Designing a minibinder against MlaB

The site on MlaB, an Mla ABC transporter component from Celerinatantimonas, poses a problem of mixed chemistry. Its largely helical surface sets aliphatic and aromatic side chains among hydroxyls and a few charges, and a binder must cover the greasy parts without stranding polar groups away from water. All structures and outcomes here are computed predictions, and none comes from an assay.

Target sequence: MANGSFARIDDQVLGFTGCWTMATVRELWEQLSTESFNCADLEKIEQIDSAGLAAIITALLSGHDSEEINLRHCPESIKPLVTLYGFEPYLIHSSETGLTAE

Starting binder, 93 residues: SKRRYFAVLIEKEEGGKEKRYAIIIEKTDEKTKAGIHVEIDGKPYKLKLEIDKNGNVTIKYADPDLSEETIKTVLDIIADALKNKIPVIFIKN

Predicted structure:
Amino acid sequence: MANGSFARIDDQVLGFTGCWTMATVRELWEQLSTESFNCADLEKIEQIDSAGLAAIITALLSGHDSEEINLRHCPESIKPLVTLYGFEPYLIHSSETGLTAE
Amino acid sequence: SKRRYFAVLIEKEEGGKEKRYAIIIEKTDEKTKAGIHVEIDGKPYKLKLEIDKNGNVTIKYADPDLSEETIKTVLDIIADALKNKIPVIFIKN
């Protein structure tokens, strides 16, 4: 199967790539658990299930500041799982309409 | 923070069926909240529950056809997880 991976793309942002599932997550967690970050970018995820999501969310929570925790480019297919786990407030709201105050 | 979050990721065969659990638990002084995703032979079920300080369980959401036996198993998993202090628990048989 496709392997999963992650890479730091900014000071507090990790980009996640490939396969993040029950089958891949144990080995990925060993590496991920040593990282400190407050934003997960999921744009390059190819496959993700509840186990992969749970691992990524738990790694985010190790940062100790929930007000800064964010998920970017969350695939639509797993947004119900984000809601199930109670982390919908941490989704970055992609709004095409930027309202400008006068 | 006064909140503890941890996950329990389980893959096992039981009674001839492949079962996979992905549970996130939020523990506070007042209660325990859990979001549970269970796959039994590939079929997914969602469960969301709370356990208060006295041990009373409230089911916030459960997919249709989720058995009482599965819910009891999840409660046992959560109880065992609360005894541990590690942030992610992997169990594979």

The binder meets the target with its β-strands. Its Leu9, Glu11 and Arg20 gather around target Met22, its Ile24 lies against target Ala54, Ile57, Tyr85 and Phe87, and its Val88 and Phe90 cover target Trp29. Each variant is made from the best design so far, the working design, and its replacements are carried forward only where stated.

1. Benchmarked against the working design, Ala7Ser + Arg20Glu + Ile24Tyr + Lys92Ile ranks far lower for predicted binding. No reliable pose emerges, so there are no new contacts to inspect. Adding hydroxyls near target Ala54 or reversing a charge beside target Met22 could be costly, but the effects cannot be separated.

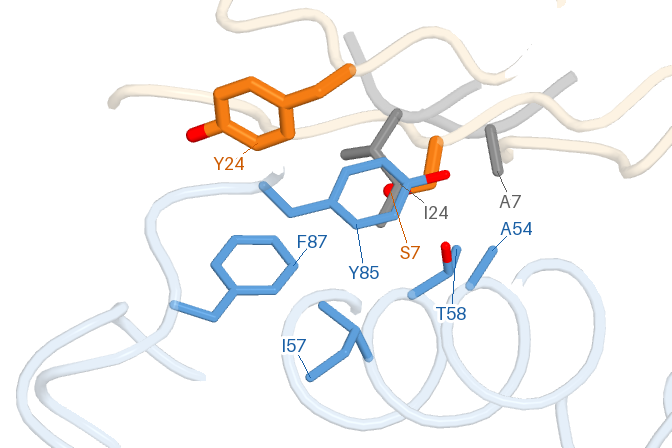
Ile24Tyr and Ala7Ser, with old side chains gray and new ones orange, near target Ala54, Ile57, Thr58, Tyr85 and Phe87 in blue. Only one of the repeated predictions is pictured each time, with dashes for its possible hydrogen bonds; the discussion ignores those that don't recur across predictions.

2. Binding-wise, Ala22Pro + Gly35Ala + Lys46Glu + Phe90Tyr is predicted to be severely impaired. The binder cannot be placed with confidence. Its Ala22, on strand 2, normally makes a backbone hydrogen bond to target Tyr85. Proline lacks an amide hydrogen and distorts strands, making it a plausible suspect among the four.

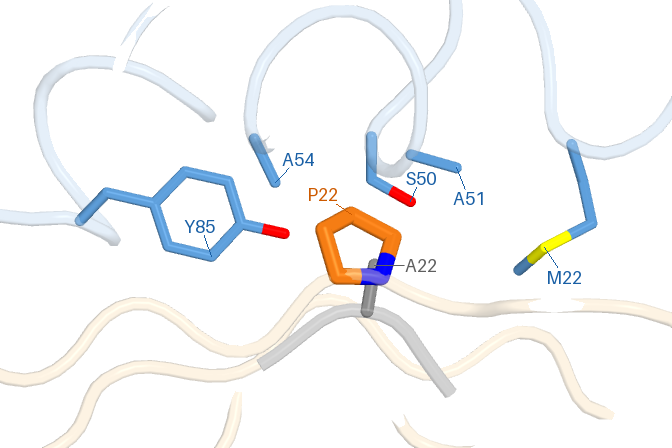
Ala22Pro, laid onto the earlier design's pose, near target Ser50, Ala51 and Tyr85.

3. Judged against the working design, Ala7Thr + Ile10Leu + Ile24Trp + Ile91Leu has a much looser predicted hold. Binder Thr7 gains a hydrogen bond to target Thr58, but Trp24 keeps only the aromatic partners, target Tyr85 and Phe87. The pose shifts, and binder Val88 leaves target Trp29 and Thr58. The indole may be too bulky for this patch.

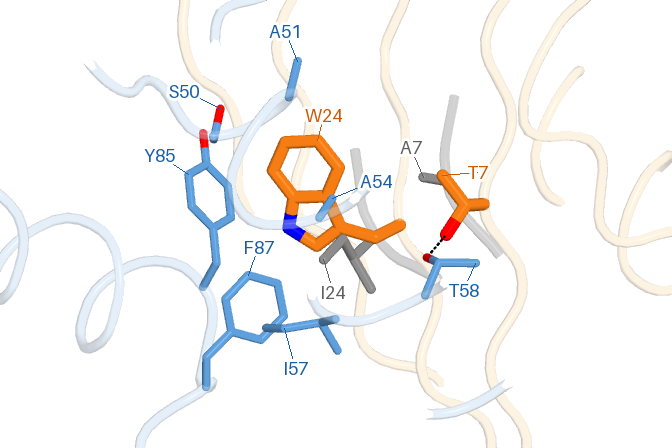
Ile24Trp and Ala7Thr near target Ala54, Thr58, Tyr85 and Phe87.

4. Ala22Phe ranks far below the working design for predicted binding. The ring reaches target Met22, Ser50 and Ala51, but the backbone hydrogen bond to target Tyr85 disappears. Binder Glu11 and Arg20 also lose target Met22, and binder His37 stops packing against target Ser50. The ring apparently makes its contacts by crowding out its neighbours.

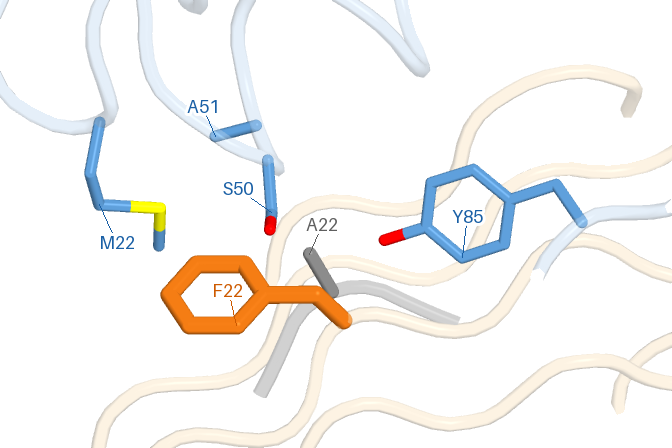
Ala22Phe with target Met22, Ser50, Ala51 and Tyr85.

5. With Leu9Ala + Tyr21Leu + Ile24Val + Lys46Glu, modelled binding is greatly impaired, and no dependable complex results. Binder Leu9 normally covers target Met22 and Ala51, so shortening it along with Ile24 may underfill two hydrophobic patches, though the other replacements could contribute.

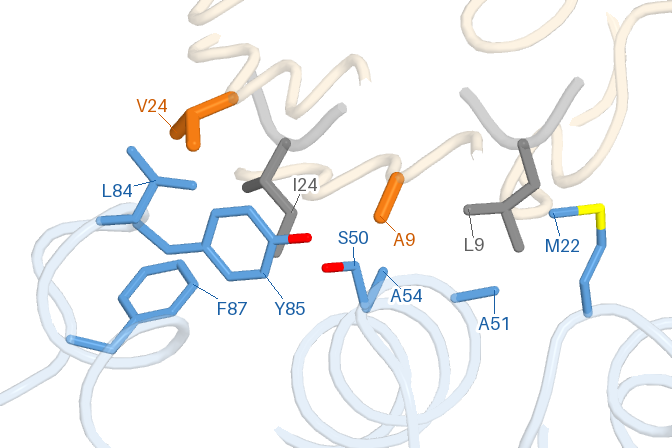
Ile24Val and Leu9Ala near target Met22, Ala51, Ala54 and Tyr85.

6. The predicted hold of Tyr21His + Lys46Gln + Val88Ile + Phe90Ile is far looser than the working design's. Strand 6 gives up the ring that lies against target Val25, Arg26 and Trp29. A branched isoleucine may be a poor substitute, but the pose is too uncertain to tell.

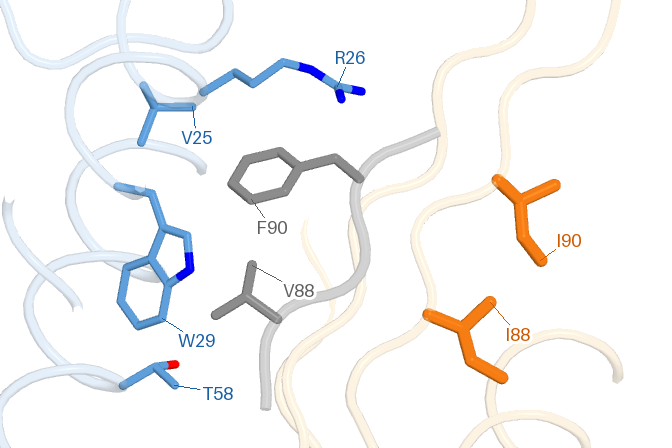
Phe90Ile and Val88Ile, laid onto the earlier design's pose, near target Val25, Arg26, Trp29 and Thr58.

7. Set against the working design, Leu9Trp + Gly35Val + Pro87Trp + Val88Phe ranks much lower for computed binding. Binder Trp9 adds target Ala54 and Ala55, and Val35 meets target Tyr85, but Phe88 finds no stable partner. The binder shifts and loses its backbone hydrogen bond to target Tyr85, suggesting that the combined bulk unseats the sheet.

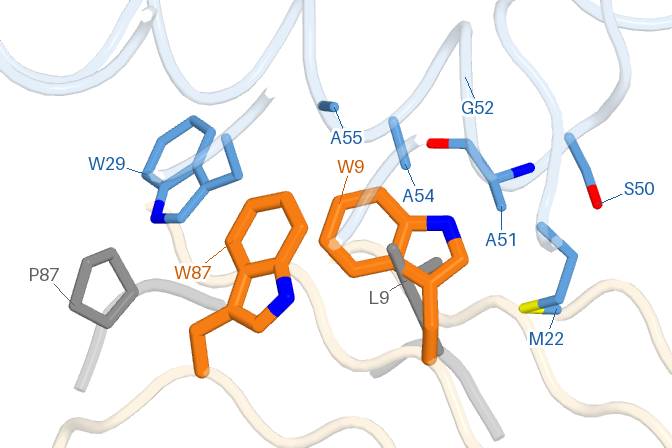
Leu9Trp and Pro87Trp near target Met22, Trp29, Ala51 and Ala55.

8. Binding-wise, Lys46Gly is predicted to be improved, and it becomes the working design. The lysine on strand 4 rests on target Leu84, which glycine only grazes, while binder Lys48 gains a hydrogen bond to the backbone of target Thr83. Removing a long side chain may let this strand settle better, though the new bond need not be the cause.

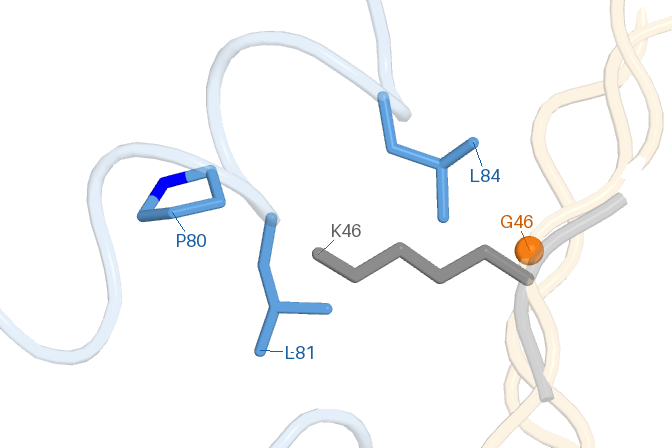
Lys46Gly beside target Pro80, Leu81 and Leu84.

9. Judged against the new working design, Arg20Trp + Tyr21Trp + Val88Met + Phe90Trp has a far looser modelled hold. Binder Trp20 keeps target Met22 and adds Asp49, Met88 trades target Thr58 for Ala55, and Trp90 retains only target Arg26. Losing the positive charge near target Asp49 may matter, but the contacts single out no cause.

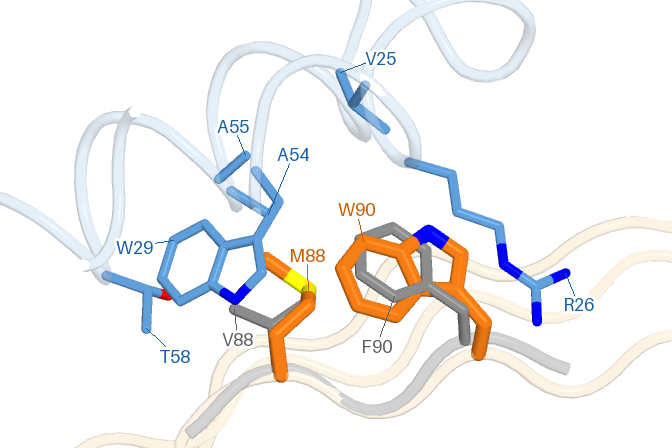
Val88Met and Phe90Trp near target Arg26, Trp29, Ala55 and Thr58.

10. Phe90Asp ranks lower than the working design for predicted binding. The aspartate forms a salt bridge with target Arg26 but abandons target Val25 and Trp29, and binder Val88 loses target Thr58. The ion pair probably cannot repay the cost of putting a carboxylate where a ring covered nonpolar surface.

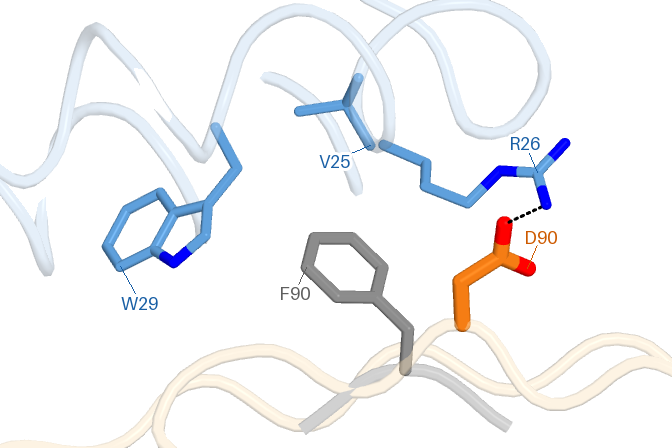
Phe90Asp with target Val25, Arg26 and Trp29.

11. Predicted binding is essentially unchanged by Tyr5Ile + Lys27Gln + Lys48Arg + Pro87Gly. Binder Ile5 keeps target Leu61 and Phe87 and adds Thr58, while Arg48 moves the backbone hydrogen bond from target Thr83 to Leu84. In a binder loop, Gly87 largely releases target Trp29, and binder position 27 makes no lasting contact either way. Small gains and losses may cancel.

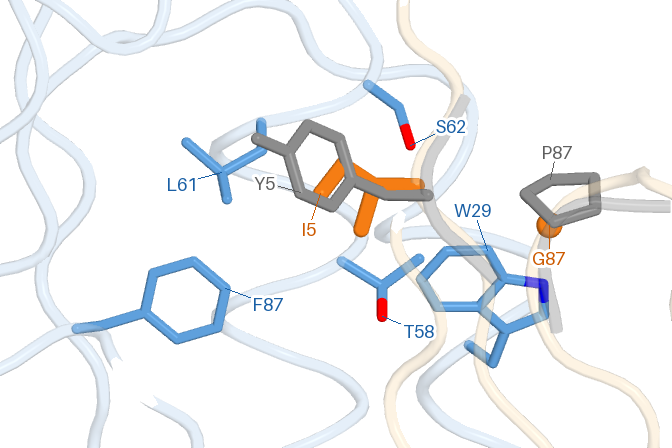
Tyr5Ile and Pro87Gly near target Trp29, Thr58, Leu61 and Phe87.

12. With Arg20Ala, the expected hold is much looser than the working design's. Alanine scarcely reaches target Met22, and binder Pro87 comes off target Trp29. The arginine's long stem probably helps enclose the methionine, and its charge may complement nearby target Asp49.

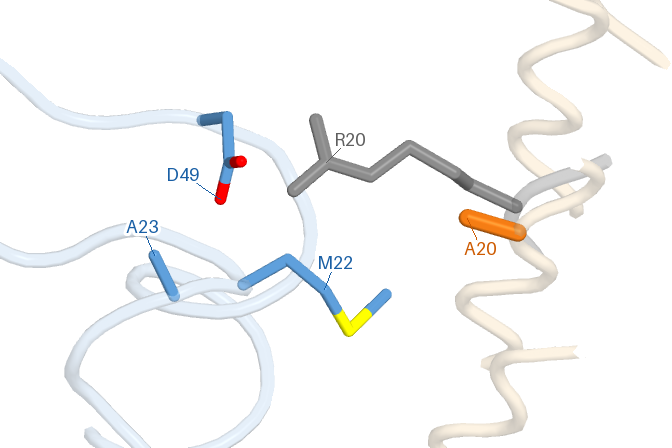
Arg20Ala beside target Met22, Ala23 and Asp49.

13. Benchmarked against the working design, Lys48Gln ranks about equally for predicted binding. Glutamine still lies against target Leu84 and bonds to its backbone as well as that of target Thr83, while binder Ala22 picks up target Ala51. The positive charge seems dispensable, and the extra bond may merely replace one to water.

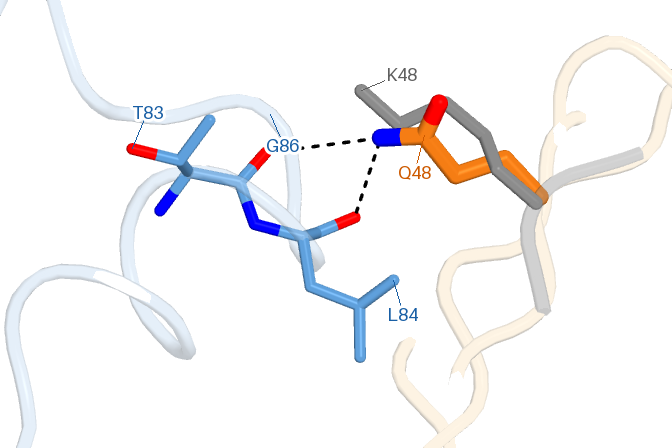
Lys48Gln with target Thr83, Leu84 and Gly86.

14. Binding-wise, Ile36Val is modelled as about unchanged. Either side chain on strand 3 only brushes target Leu84 and Tyr85. Binder Lys48 loses its hydrogen bond to target Thr83 without evident penalty, which suggests that this bond is worth little.

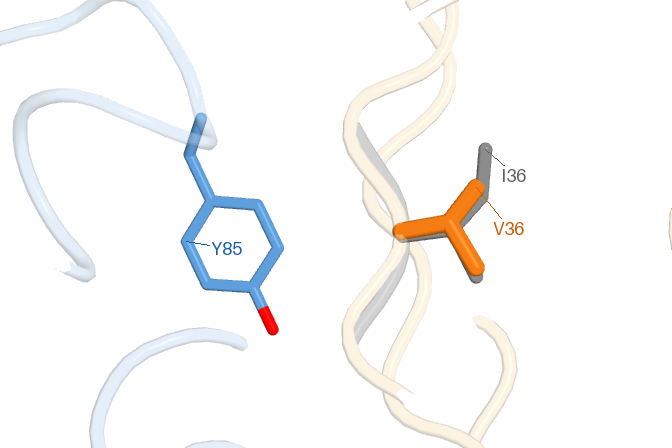
Ile36Val near target Tyr85.

15. Judged against the working design, Ile10Val + Ile24Phe + Val88Leu + Phe90Tyr has a firmer predicted hold, and all four replacements are carried forward. Binder Phe24 keeps target Ile57 and Tyr85 and exchanges target Ala54 and Phe87 for Thr58 and Leu61. Binder Leu88 spans target Trp29 and Ala55, Tyr90 rests on target Arg26 alone, and Val10 stays peripheral. Binder Ala7 and Ala22 now close onto target Ala54 and Ala51, respectively. The sheet seems to fit more snugly, though no single replacement can take the credit.

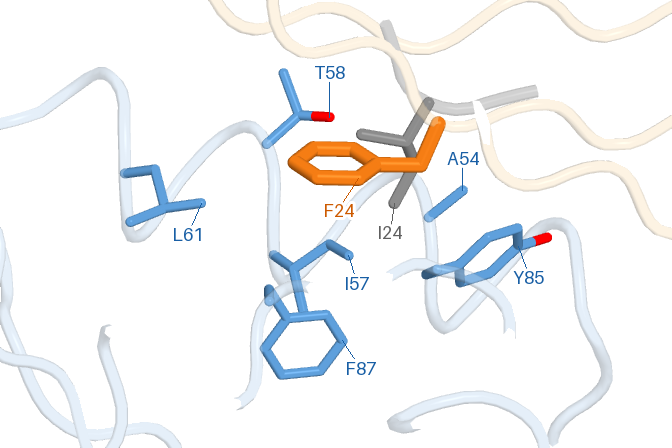
Ile24Phe among target Ile57, Thr58, Leu61 and Tyr85.

16. Ala7Gln ranks below this working design for computed binding. The glutamine on strand 1 keeps target Ala54 and hydrogen-bonds to the backbone of target Ala55, but binder Leu88 loses its contact with that alanine. A larger polar group here probably costs more in crowding and desolvation than its bond returns.

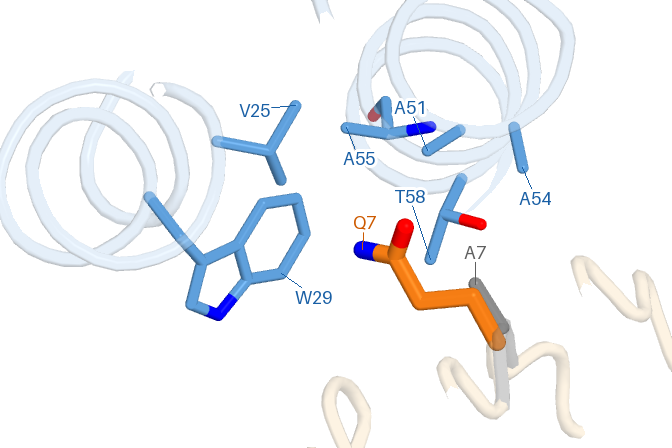
Ala7Gln near target Trp29, Ala54 and Ala55.

17. With Ala7Phe + Ile36Val + His37Gln + Tyr90Arg, predicted binding is badly impaired. Binder Phe7 gains no new partner, Gln37 preserves the histidine's packing but not its hydrogen bond to target Ser50, and Arg90 leaves target Arg26, perhaps through charge repulsion. Binder Arg20 gains a salt bridge to target Asp49, apparently too little to compensate.

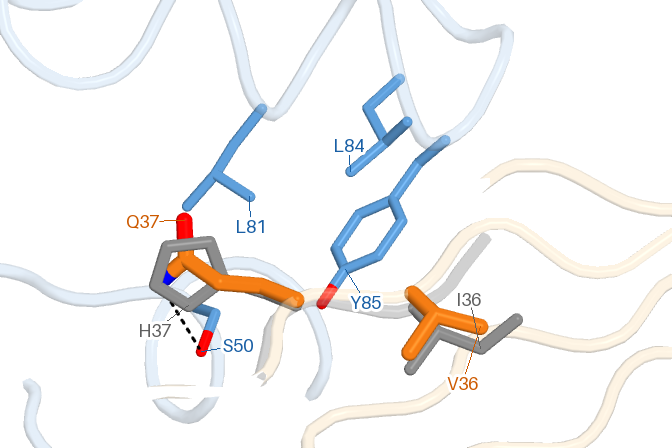
His37Gln and Ile36Val near target Ser50, Leu81, Leu84 and Tyr85.

18. The modelled hold of Lys48Thr is neither appreciably firmer nor looser than the working design's. Threonine stays against target Leu84 without the hydrogen bond to target Thr83, and binder Arg20 pairs with target Asp49. Binder position 48 again looks tolerant.

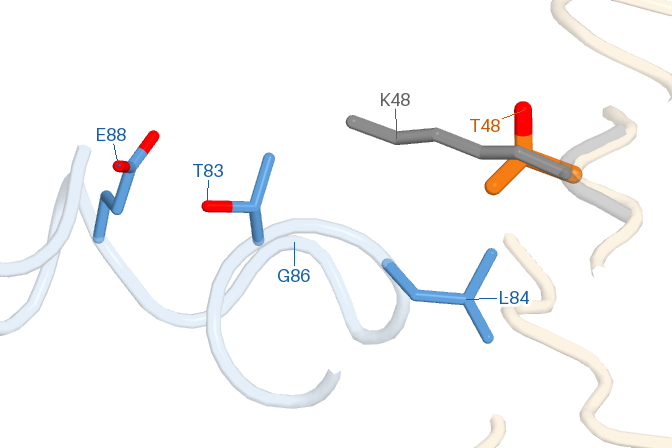
Lys48Thr beside target Thr83, Leu84, Gly86 and Glu88.

The best design overall is variant 15, which carries Ile10Val + Ile24Phe + Lys46Gly + Val88Leu + Phe90Tyr. It ranks far above the start for predicted binding, and its interface is confidently modelled.

Final sequence: SKRRYFAVLVEKEEGGKEKRYAIFIEKTDEKTKAGIHVEIDGKPYGLKLEIDKNGNVTIKYADPDLSEETIKTVLDIIADALKNKIPLIYIKN

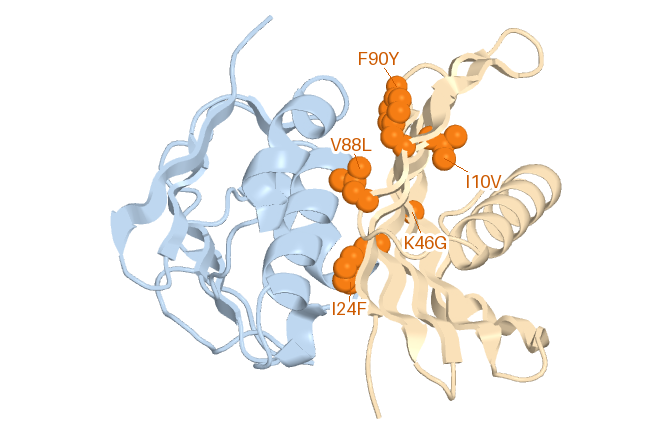
The whole final complex, with the target pale blue, the binder pale orange and side chains that differ from the start as orange spheres.

The predictions favor a close-fitting sheet with a mostly nonpolar face. Binder Phe24 covers target Ile57, Thr58, Leu61 and Tyr85, while binder Pro87 and Leu88 cover target Trp29 and an aromatic ring at binder position 90 meets target Arg26. Binder Leu9, Glu11 and Arg20 surround target Met22, and the long arginine is especially worth keeping. Hydrogen bonds run from binder His37 to target Ser50, from the binder's Ala22 backbone to target Tyr85, and from binder Glu26 to target Tyr90.

Small residues are favored too, with alanine at binder positions 7 and 22 and glycine at 46, whereas position 48 accepts several polar side chains. The predictions argue against enlarging those alanines or putting a charge at binder position 90, and more tentatively against tryptophans at the interface, which appear only alongside other replacements. An added hydrogen bond or salt bridge is not expected to help when it costs the packing around it.